# Designing a minibinder against ComK

An arginine on a loop of ComK, the competence protein of the Bacillaceae, sits among lysines in a strongly positive patch. A nearby helix adds another lysine, another arginine and a glutamate. Facing this site is a helical, acid-rich minibinder of 63 residues.

The ComK sequence, possibly one domain of the protein: MEGLLTVKILEHYQINERTMAIIPANQLNYQSIVIEAEVKLYIKKTPFEIIKRGCLENFSSYEGRRDAVTHLTGYKRKVPIPISVHRNIFVFPTHAVKDLDCCWIFYHHVESIVEQKPNIKQSVILFKDGSEFIVNVSKSELLKQLERTTFLLSLVR

The starting binder: DLEYAFQKFRQTGNADEFYEALDDLGVSDDDFAEFLIENGYDPQELAPYFAPDLADTLLKAQQ

The two are predicted to dock like this:
């Protein structure tokens, strides 16, 4: 028995140090799947709503954080976001923020990126806990997001 | 339409409007580099007109 009948759906999710990824689900009863090390959580809110709430819970809006990162780095598209510098919570989007396919990947949980052969438009994200997630973005594009987030870290530490 | 958006950018110089168009079209930085090559443009010559991360992709693009 799979799906809505067996799945506990949460109204809200609080981003924390265990958060590994926030994935769009686009289902009738839940809009996001949140991946933590040992669990998947099903959340009514969209990925971007979860990000915006996480930003506010860490004392500044998403827009303010985005503007600050743009000021420091010059990045204008798919801008990585420091949810909390002192907690080491940094996240980057896989697509344009308004894209229905946009996932949010938490930088410090990523071990490596590999191609999903033979489909070079997909990648496998290997997390440090050994779990894997397939995303519809090329390895080149994801490695770019990792590099951009690494650079941001170098500026704010 | 990517061609239309790019020609509009060439006419206006409005990079922010162009980036928004790329996002609306779902065009990645690599996709845009590929578009330039396929349409006879030199990505490396165009790189200085763009923000650092797109510019870097264009500078690394190969024929």
């Amino acid at each position: 028995m799979e799906g809505l009948l067996t799945v506990k759906i949460l109204e809200h999710y609080q981003i924390n140090e265990r958060t590994m990824a926030i994935i769009p689900a686009n289902q009738l009863n839940y809009q996001s799947i949140v991946i933590e090390a040992e669990v998947k959580l099903y959340i009514k809110k969209t990925p971007f709503e979860i990000i915006k709430r996480g930003c506010l819970e860490n004392f500044s809006s998403y827009e303010g954080r985005r503007d600050a990162v743009t000021h420091l780095t010059g990045y204008k598209r798919k801008v990585p976001i420091p949810i909390s510098v002192h907690r080491n919570i940094f996240v980057f989007p896989t697509h344009a923020v308004k894209d229905l396919d946009c996932c949010w990947i938490f930088y410090h949980h990523v071990e490596s990126i590999v191609e999903q052969k033979p489909n070079i438009k997909q990648s496998v994200i290997l997390f440090k806990d050994g779990s894997e997630f397939i995303v519809n973005v090329s390895k080149s594009e994801l490695l770019k997001q990792l590099e951009r987030t690494t650079f941001l870290l170098s500026l704010v530490r | 339409d990517l061609e239309y958006a790019f020609q509009k950018f060439r006419q206006t110089g409005n990079a922010d409007e162009f980036y928004e168009a790329l996002d609306d079209l779902g065009v990645s930085d690599d996709d845009f580099a590929e578009f330039l090559i396929e349409n006879g443009y030199d990505p490396q010559e165009l790189a200085p007109y763009f923000a650092p991360d797109l510019a870097d992709t264009l500078l690394k693009a190969q024929q």

The structures and binding effects described here may be plausible, but all are computed and none is measured. Each trial makes one change to the parent, the best design so far, and is judged against it.

## The binder's second helix

What happens when the binder's Glu20 changes to Arg?

Result: The change is predicted to diminish binding. Glu20 has no steady contact with ComK, yet with Arg the binder cannot be placed with confidence. No lost contact explains this, though turning a negative charge positive near a basic surface is a plausible cause.

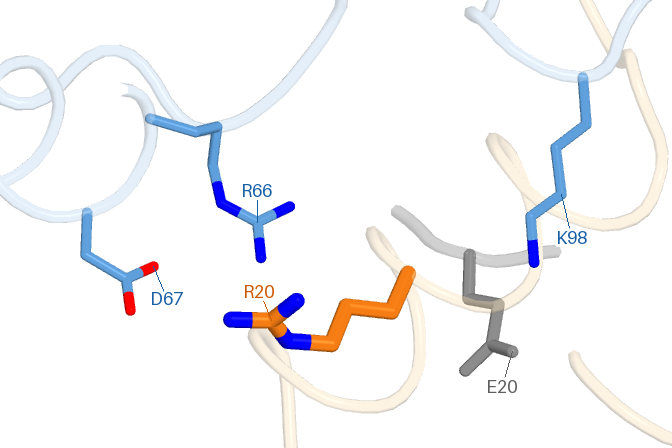
Glu20 to Arg, with the old side chain in gray, the new one in orange and ComK's Arg66, Asp67 and Lys98 in blue. Dashes in these pictures mark polar contacts in a single prediction; a bond that most other predictions lack is treated as absent in the text.

How does the binder fare with Asp16 changed to Leu?

Result: Leu is predicted to diminish binding. Asp16 forms a salt bridge with ComK's Lys76, which an uncharged side chain cannot do. The variant has no reliable pose, suggesting that this charge pair helps hold the helix in place. The parent stays.

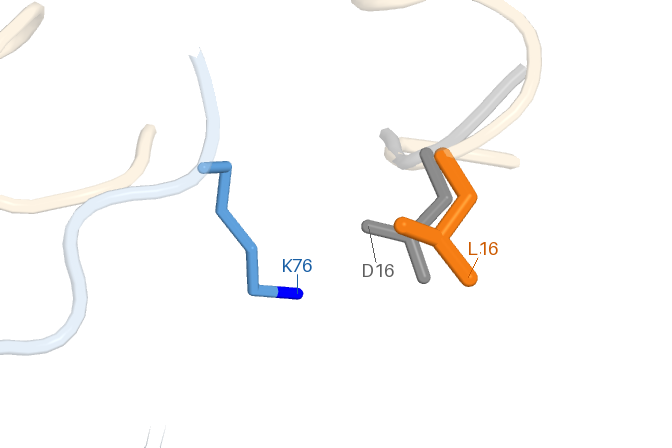
Asp16 to Leu beside ComK's Lys76, with the variant laid onto the parent's pose.

## The loop between the second and third helices

What does Ser28 to Leu do in this binder loop?

Result: The prediction is diminished binding. Ser28 only grazes ComK's Arg77 and Glu141, and with Leu the binder's position becomes uncertain. A greasy, branched side chain probably sits poorly among these charged groups.

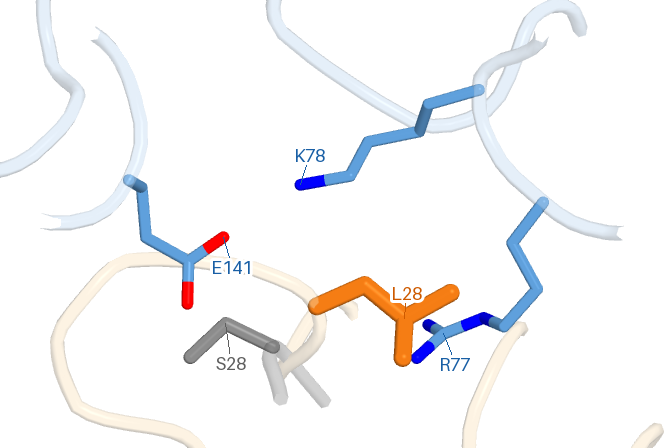
Ser28 to Leu, overlaid on the parent's pose, with ComK's Arg77, Lys78 and Glu141.

And Ser28 to Gln?

Result: Gln is predicted to boost binding, and this design becomes the parent. Where Ser hardly reaches the target, Gln28 hydrogen bonds to ComK's Lys78 and the backbone of Thr94, and rests against Glu141. The binder's Asp31 also gains a salt bridge with the target's Lys121. Gln seems to combine enough reach with an amide that can both donate and accept hydrogen bonds.

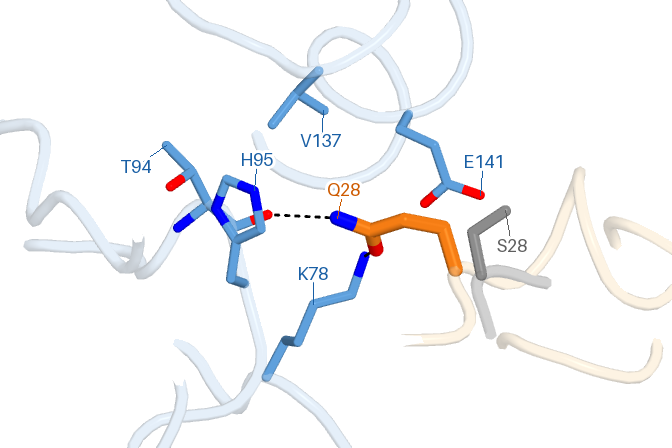
Ser28 to Gln among ComK's Lys78, Thr94, His95, Val137 and Glu141.

## Around ComK's basic loop

What follows from changing Tyr19 to Ser in the binder's second helix?

Result: Predicted binding is about the same, so Tyr stays. Its ring lies against ComK's Lys76 and Arg77, while Ser keeps only the Arg77 contact. The binder's Leu22 and Val27 lose their contacts with Arg77 and its Asp29 stops packing on Lys144, but its Asp53 gains a backbone hydrogen bond with that lysine. The ring appears dispensable.

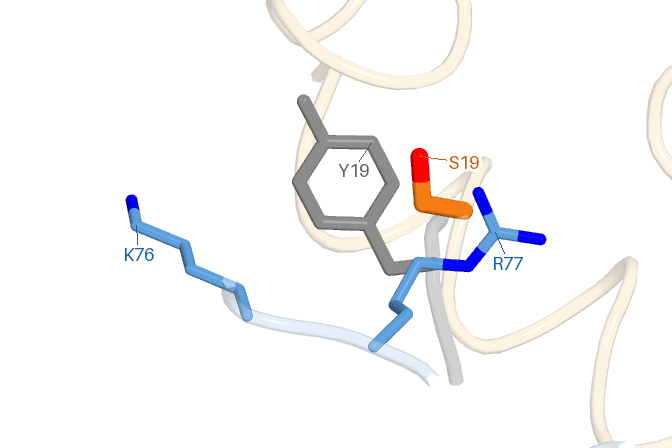
Tyr19 to Ser next to ComK's Lys76 and Arg77.

One turn along the helix, what about Leu22 to Glu?

Result: This change is predicted to diminish binding. Leu22 packs against ComK's Arg77, and the Glu variant finds no dependable pose. An acid might seem a natural partner for arginine, but this position may need nonpolar packing, either against the target or within the binder itself.

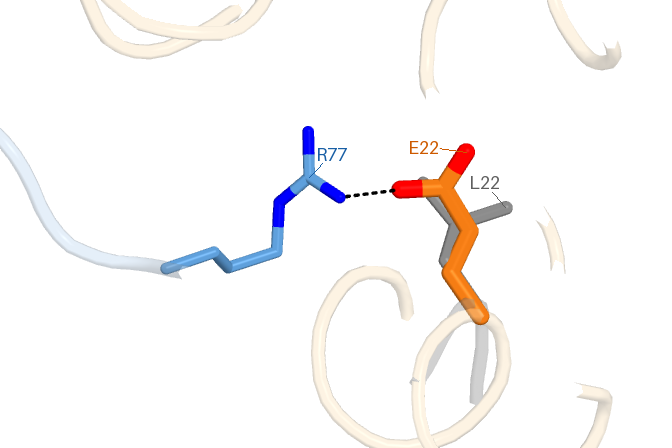
Leu22 to Glu beside ComK's Arg77.

Does Pro52 to Met, in the binder's fifth helix, make a difference?

Result: Binding is predicted to remain essentially level, and the parent keeps Pro. Pro52 rests on ComK's Gly74, whereas Met merely brushes Thr73. Neither contact seems to contribute much.

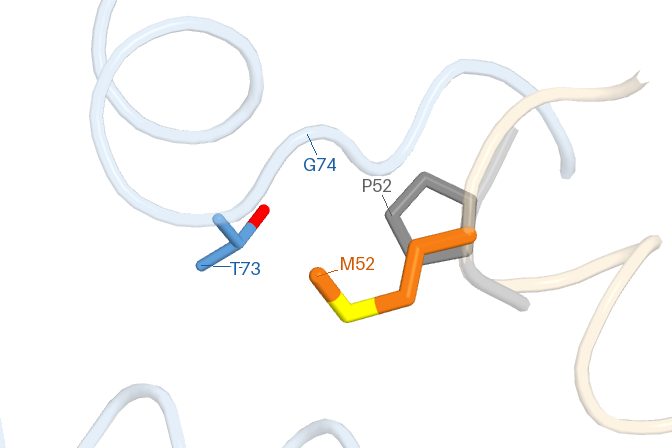
Pro52 to Met near ComK's Thr73 and Gly74.

What is the effect of Gln28 to Tyr in the binder's loop?

Result: Tyr is predicted to diminish binding greatly. Gln28 makes hydrogen bonds to ComK's Lys78 and Thr94 and packs on Glu141, but the Tyr variant cannot be confidently positioned. Taken with the Leu trial, this suggests a spot that suits a slim polar side chain better than a bulky, largely nonpolar one.

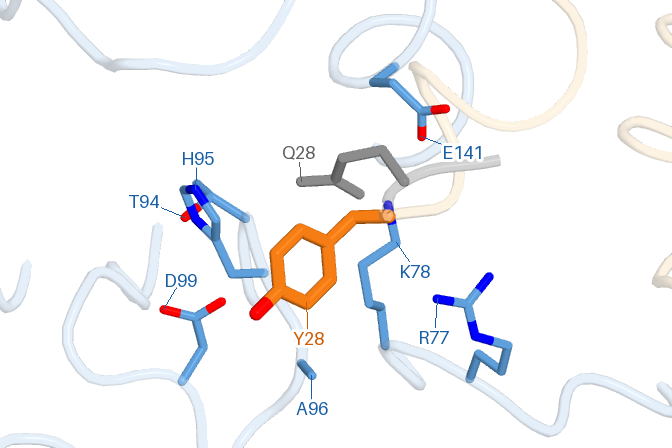
Gln28 to Tyr, overlaid on the parent's pose, with ComK's Arg77, Lys78, Thr94, His95, Ala96, Asp99 and Glu141.

## The binder's fifth helix and the helix of ComK

What happens when the binder's Leu54 becomes Asp?

Result: The change is predicted to boost binding greatly, giving a new parent. Leu54 makes no lasting contact, while Asp54 forms salt bridges with both Lys144 and Arg148 of ComK. These lie about a helical turn apart, so one carboxylate can reach both, which probably explains the gain.

Other contacts shift too. The binder's Asp29 trades packing on ComK's Lys144 for Glu141, its Asp30 trades a hydrogen bond with Ser140 for a salt bridge with Lys121, and its Ala51 leaves Lys76.

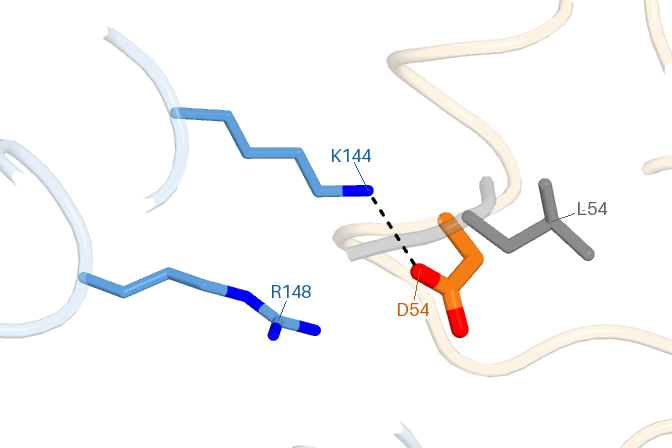
Leu54 to Asp facing ComK's Lys144 and Arg148.

Next door, how does Asp53 to Ser fare?

Result: Predicted binding is greatly diminished. Asp53 packs on ComK's Tyr75 and forms a salt bridge with Arg148. Ser still touches and hydrogen bonds to Arg148, but gives up the charge and the Tyr75 contact. The binder's Asp54 also loses its bridge to Arg148, and its Asp29 comes away from Glu141. A neutral hydrogen bond looks like a poor substitute for the ion pair.

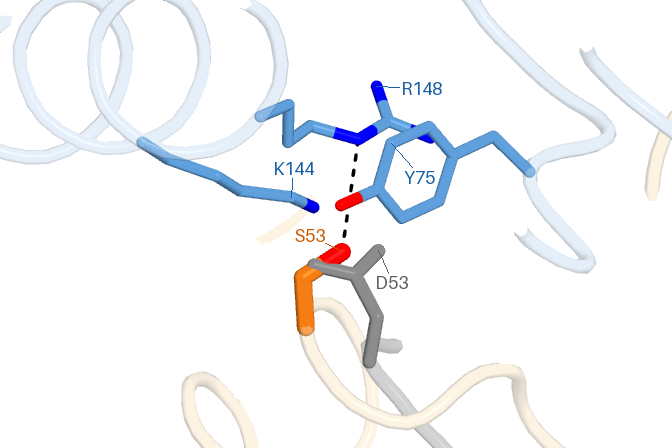
Asp53 to Ser with ComK's Tyr75, Lys144 and Arg148.

What does Thr57 to Tyr do, further along this binder helix?

Result: Tyr is predicted to boost binding and is carried forward. Thr57 makes a hydrogen bond to ComK's Lys144, whereas the Tyr ring lies across Ser140, Glu141 and Lys144. The broader packing seems to outweigh the loss of that bond and of the bridge from the binder's Asp30 to the target's Lys121.

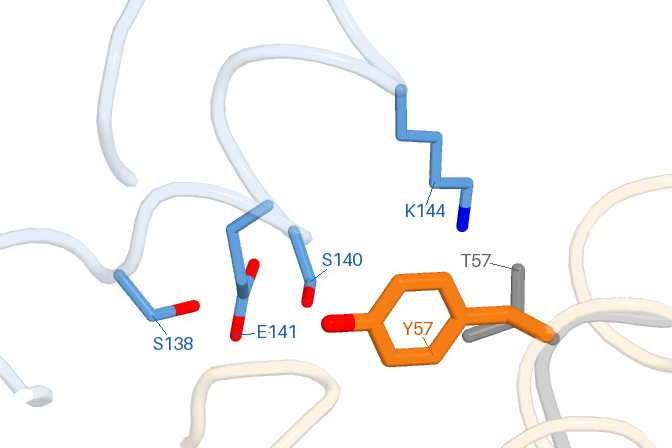
Thr57 to Tyr against ComK's Ser138, Ser140, Glu141 and Lys144.

## Across the two basic patches

What comes of Asp23 to Tyr in the binder's second helix?

Result: This is predicted to diminish binding sharply. Asp23 forms a salt bridge with ComK's Arg77 and packs on Ala96, while the Tyr variant has no trustworthy pose. Losing the negative charge is a likely cause, and the ring may also crowd the site.

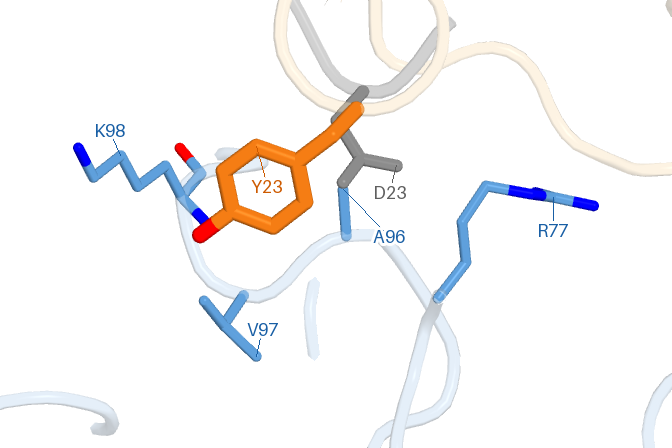
Asp23 to Tyr, overlaid on the parent's pose, with ComK's Arg77, Ala96, Val97 and Lys98.

In the fifth helix, what about Tyr57 to Arg?

Result: Arg is predicted to diminish binding substantially. Of the three ComK residues under the Tyr ring, it packs only on Lys144. The binder's Gln28 loses its contact with the target's His95, and its Asp29 and Asp54 lose bridges to Lys78 and Arg148 respectively, although its Asp30 regains Lys121. Arg probably suffers both from covering less surface and from bringing positive charge close to Lys144.

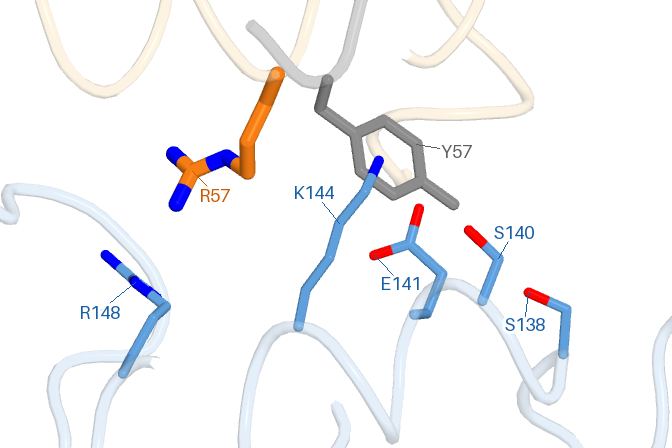
Tyr57 to Arg with ComK's Ser138, Ser140, Glu141, Lys144 and Arg148.

How does the binder respond to Asp53 to Gly?

Result: Here the prediction is greatly diminished binding. The bridge to ComK's Arg148 disappears, Gly scarcely meets Tyr75, and the binder's Asp54 loses Lys144. New bridges from the binder's Asp30 and Lys60 to the target's Lys121 and Glu147 apparently do not compensate. Gly may also loosen the helix.

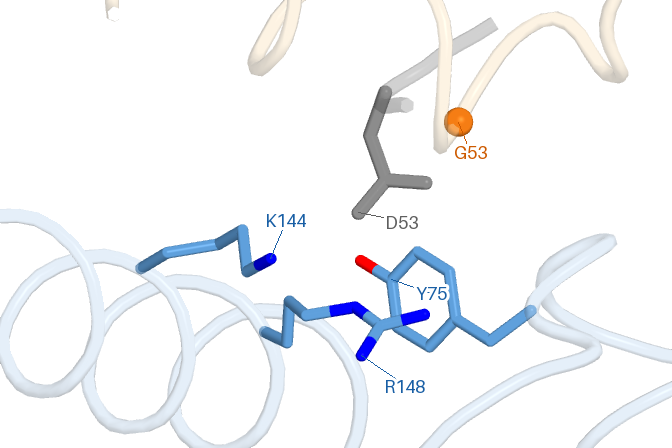
Asp53 to Gly near ComK's Tyr75, Lys144 and Arg148.

And Asp53 to Thr?

Result: Thr, too, is predicted to diminish binding by a wide margin. It keeps the packing on ComK's Tyr75 but not the bridge to Arg148. The binder's Gln28, Asp29 and Asp54 lose contacts with the target's His95, Lys78 and Lys144 respectively, while its Asp30 picks up Lys121. Ser, Gly and Thr all lack the carboxylate, which points to charge as the key feature here.

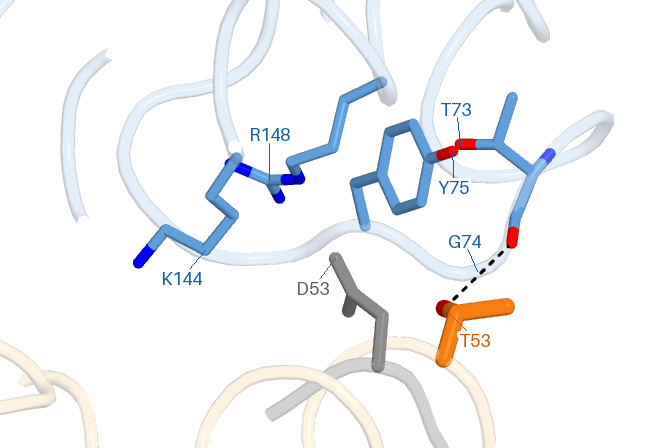
Asp53 to Thr with ComK's Thr73, Gly74, Tyr75, Lys144 and Arg148.

What happens with Asp23 to Lys in the second helix?

Result: The change is predicted to diminish binding severely. In place of the acid that pairs with ComK's Arg77 and touches Ala96, the binder presents a positive charge, and no convincing pose emerges. As with Tyr, the missing carboxylate is the likely problem, perhaps compounded by repulsion.

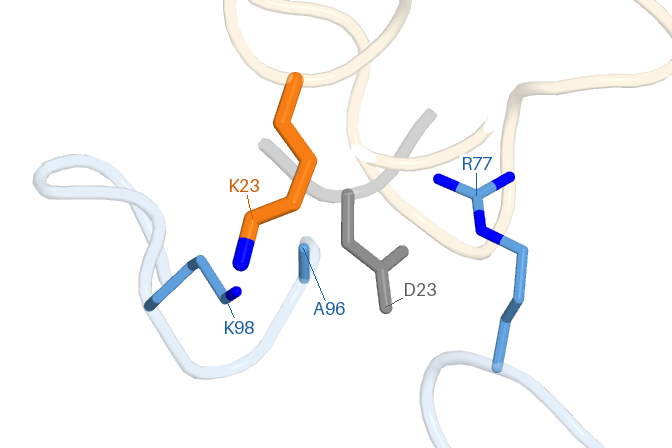
Asp23 to Lys, overlaid on the parent's pose, with ComK's Arg77, Ala96 and Lys98.

## What ComK asks of a binder

The best design carries Ser28 to Gln, Leu54 to Asp and Thr57 to Tyr. It has a confidently modelled interface, and together the changes are predicted to boost binding greatly over the start.

Its sequence: DLEYAFQKFRQTGNADEFYEALDDLGVQDDDFAEFLIENGYDPQELAPYFAPDDADYLLKAQQ

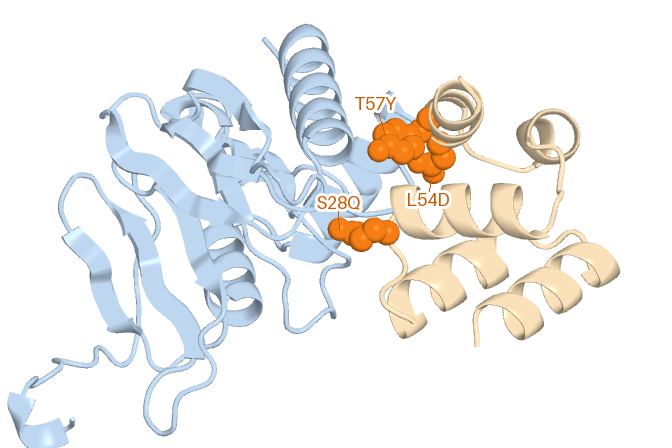
The whole final complex, with ComK in pale blue, the binder in pale orange and the side chains that differ from the start as orange spheres.

The predictions favor acids placed directly against ComK's basic residues: the binder's Asp16 at Lys76, Asp23 at Arg77, Asp53 at Arg148, and Asp54 at both Lys144 and Arg148. The binder's Asp24, Asp29 and Glu34 add further modelled salt bridges, though no trial tests them.

Among these charges, the predictions favor nonpolar Leu22 against the target's Arg77, a flexible amide at binder position 28 to reach Lys78 and Thr94, and an aromatic ring at 57 to cover the target's helix. Binder positions 19 and 52 each tolerate the one substitution tried.

They weigh against positive side chains at binder positions 20, 23 and 57, bulky, largely nonpolar ones at 28, an acid at 22, and giving up the carboxylate at 16, 23 or 53.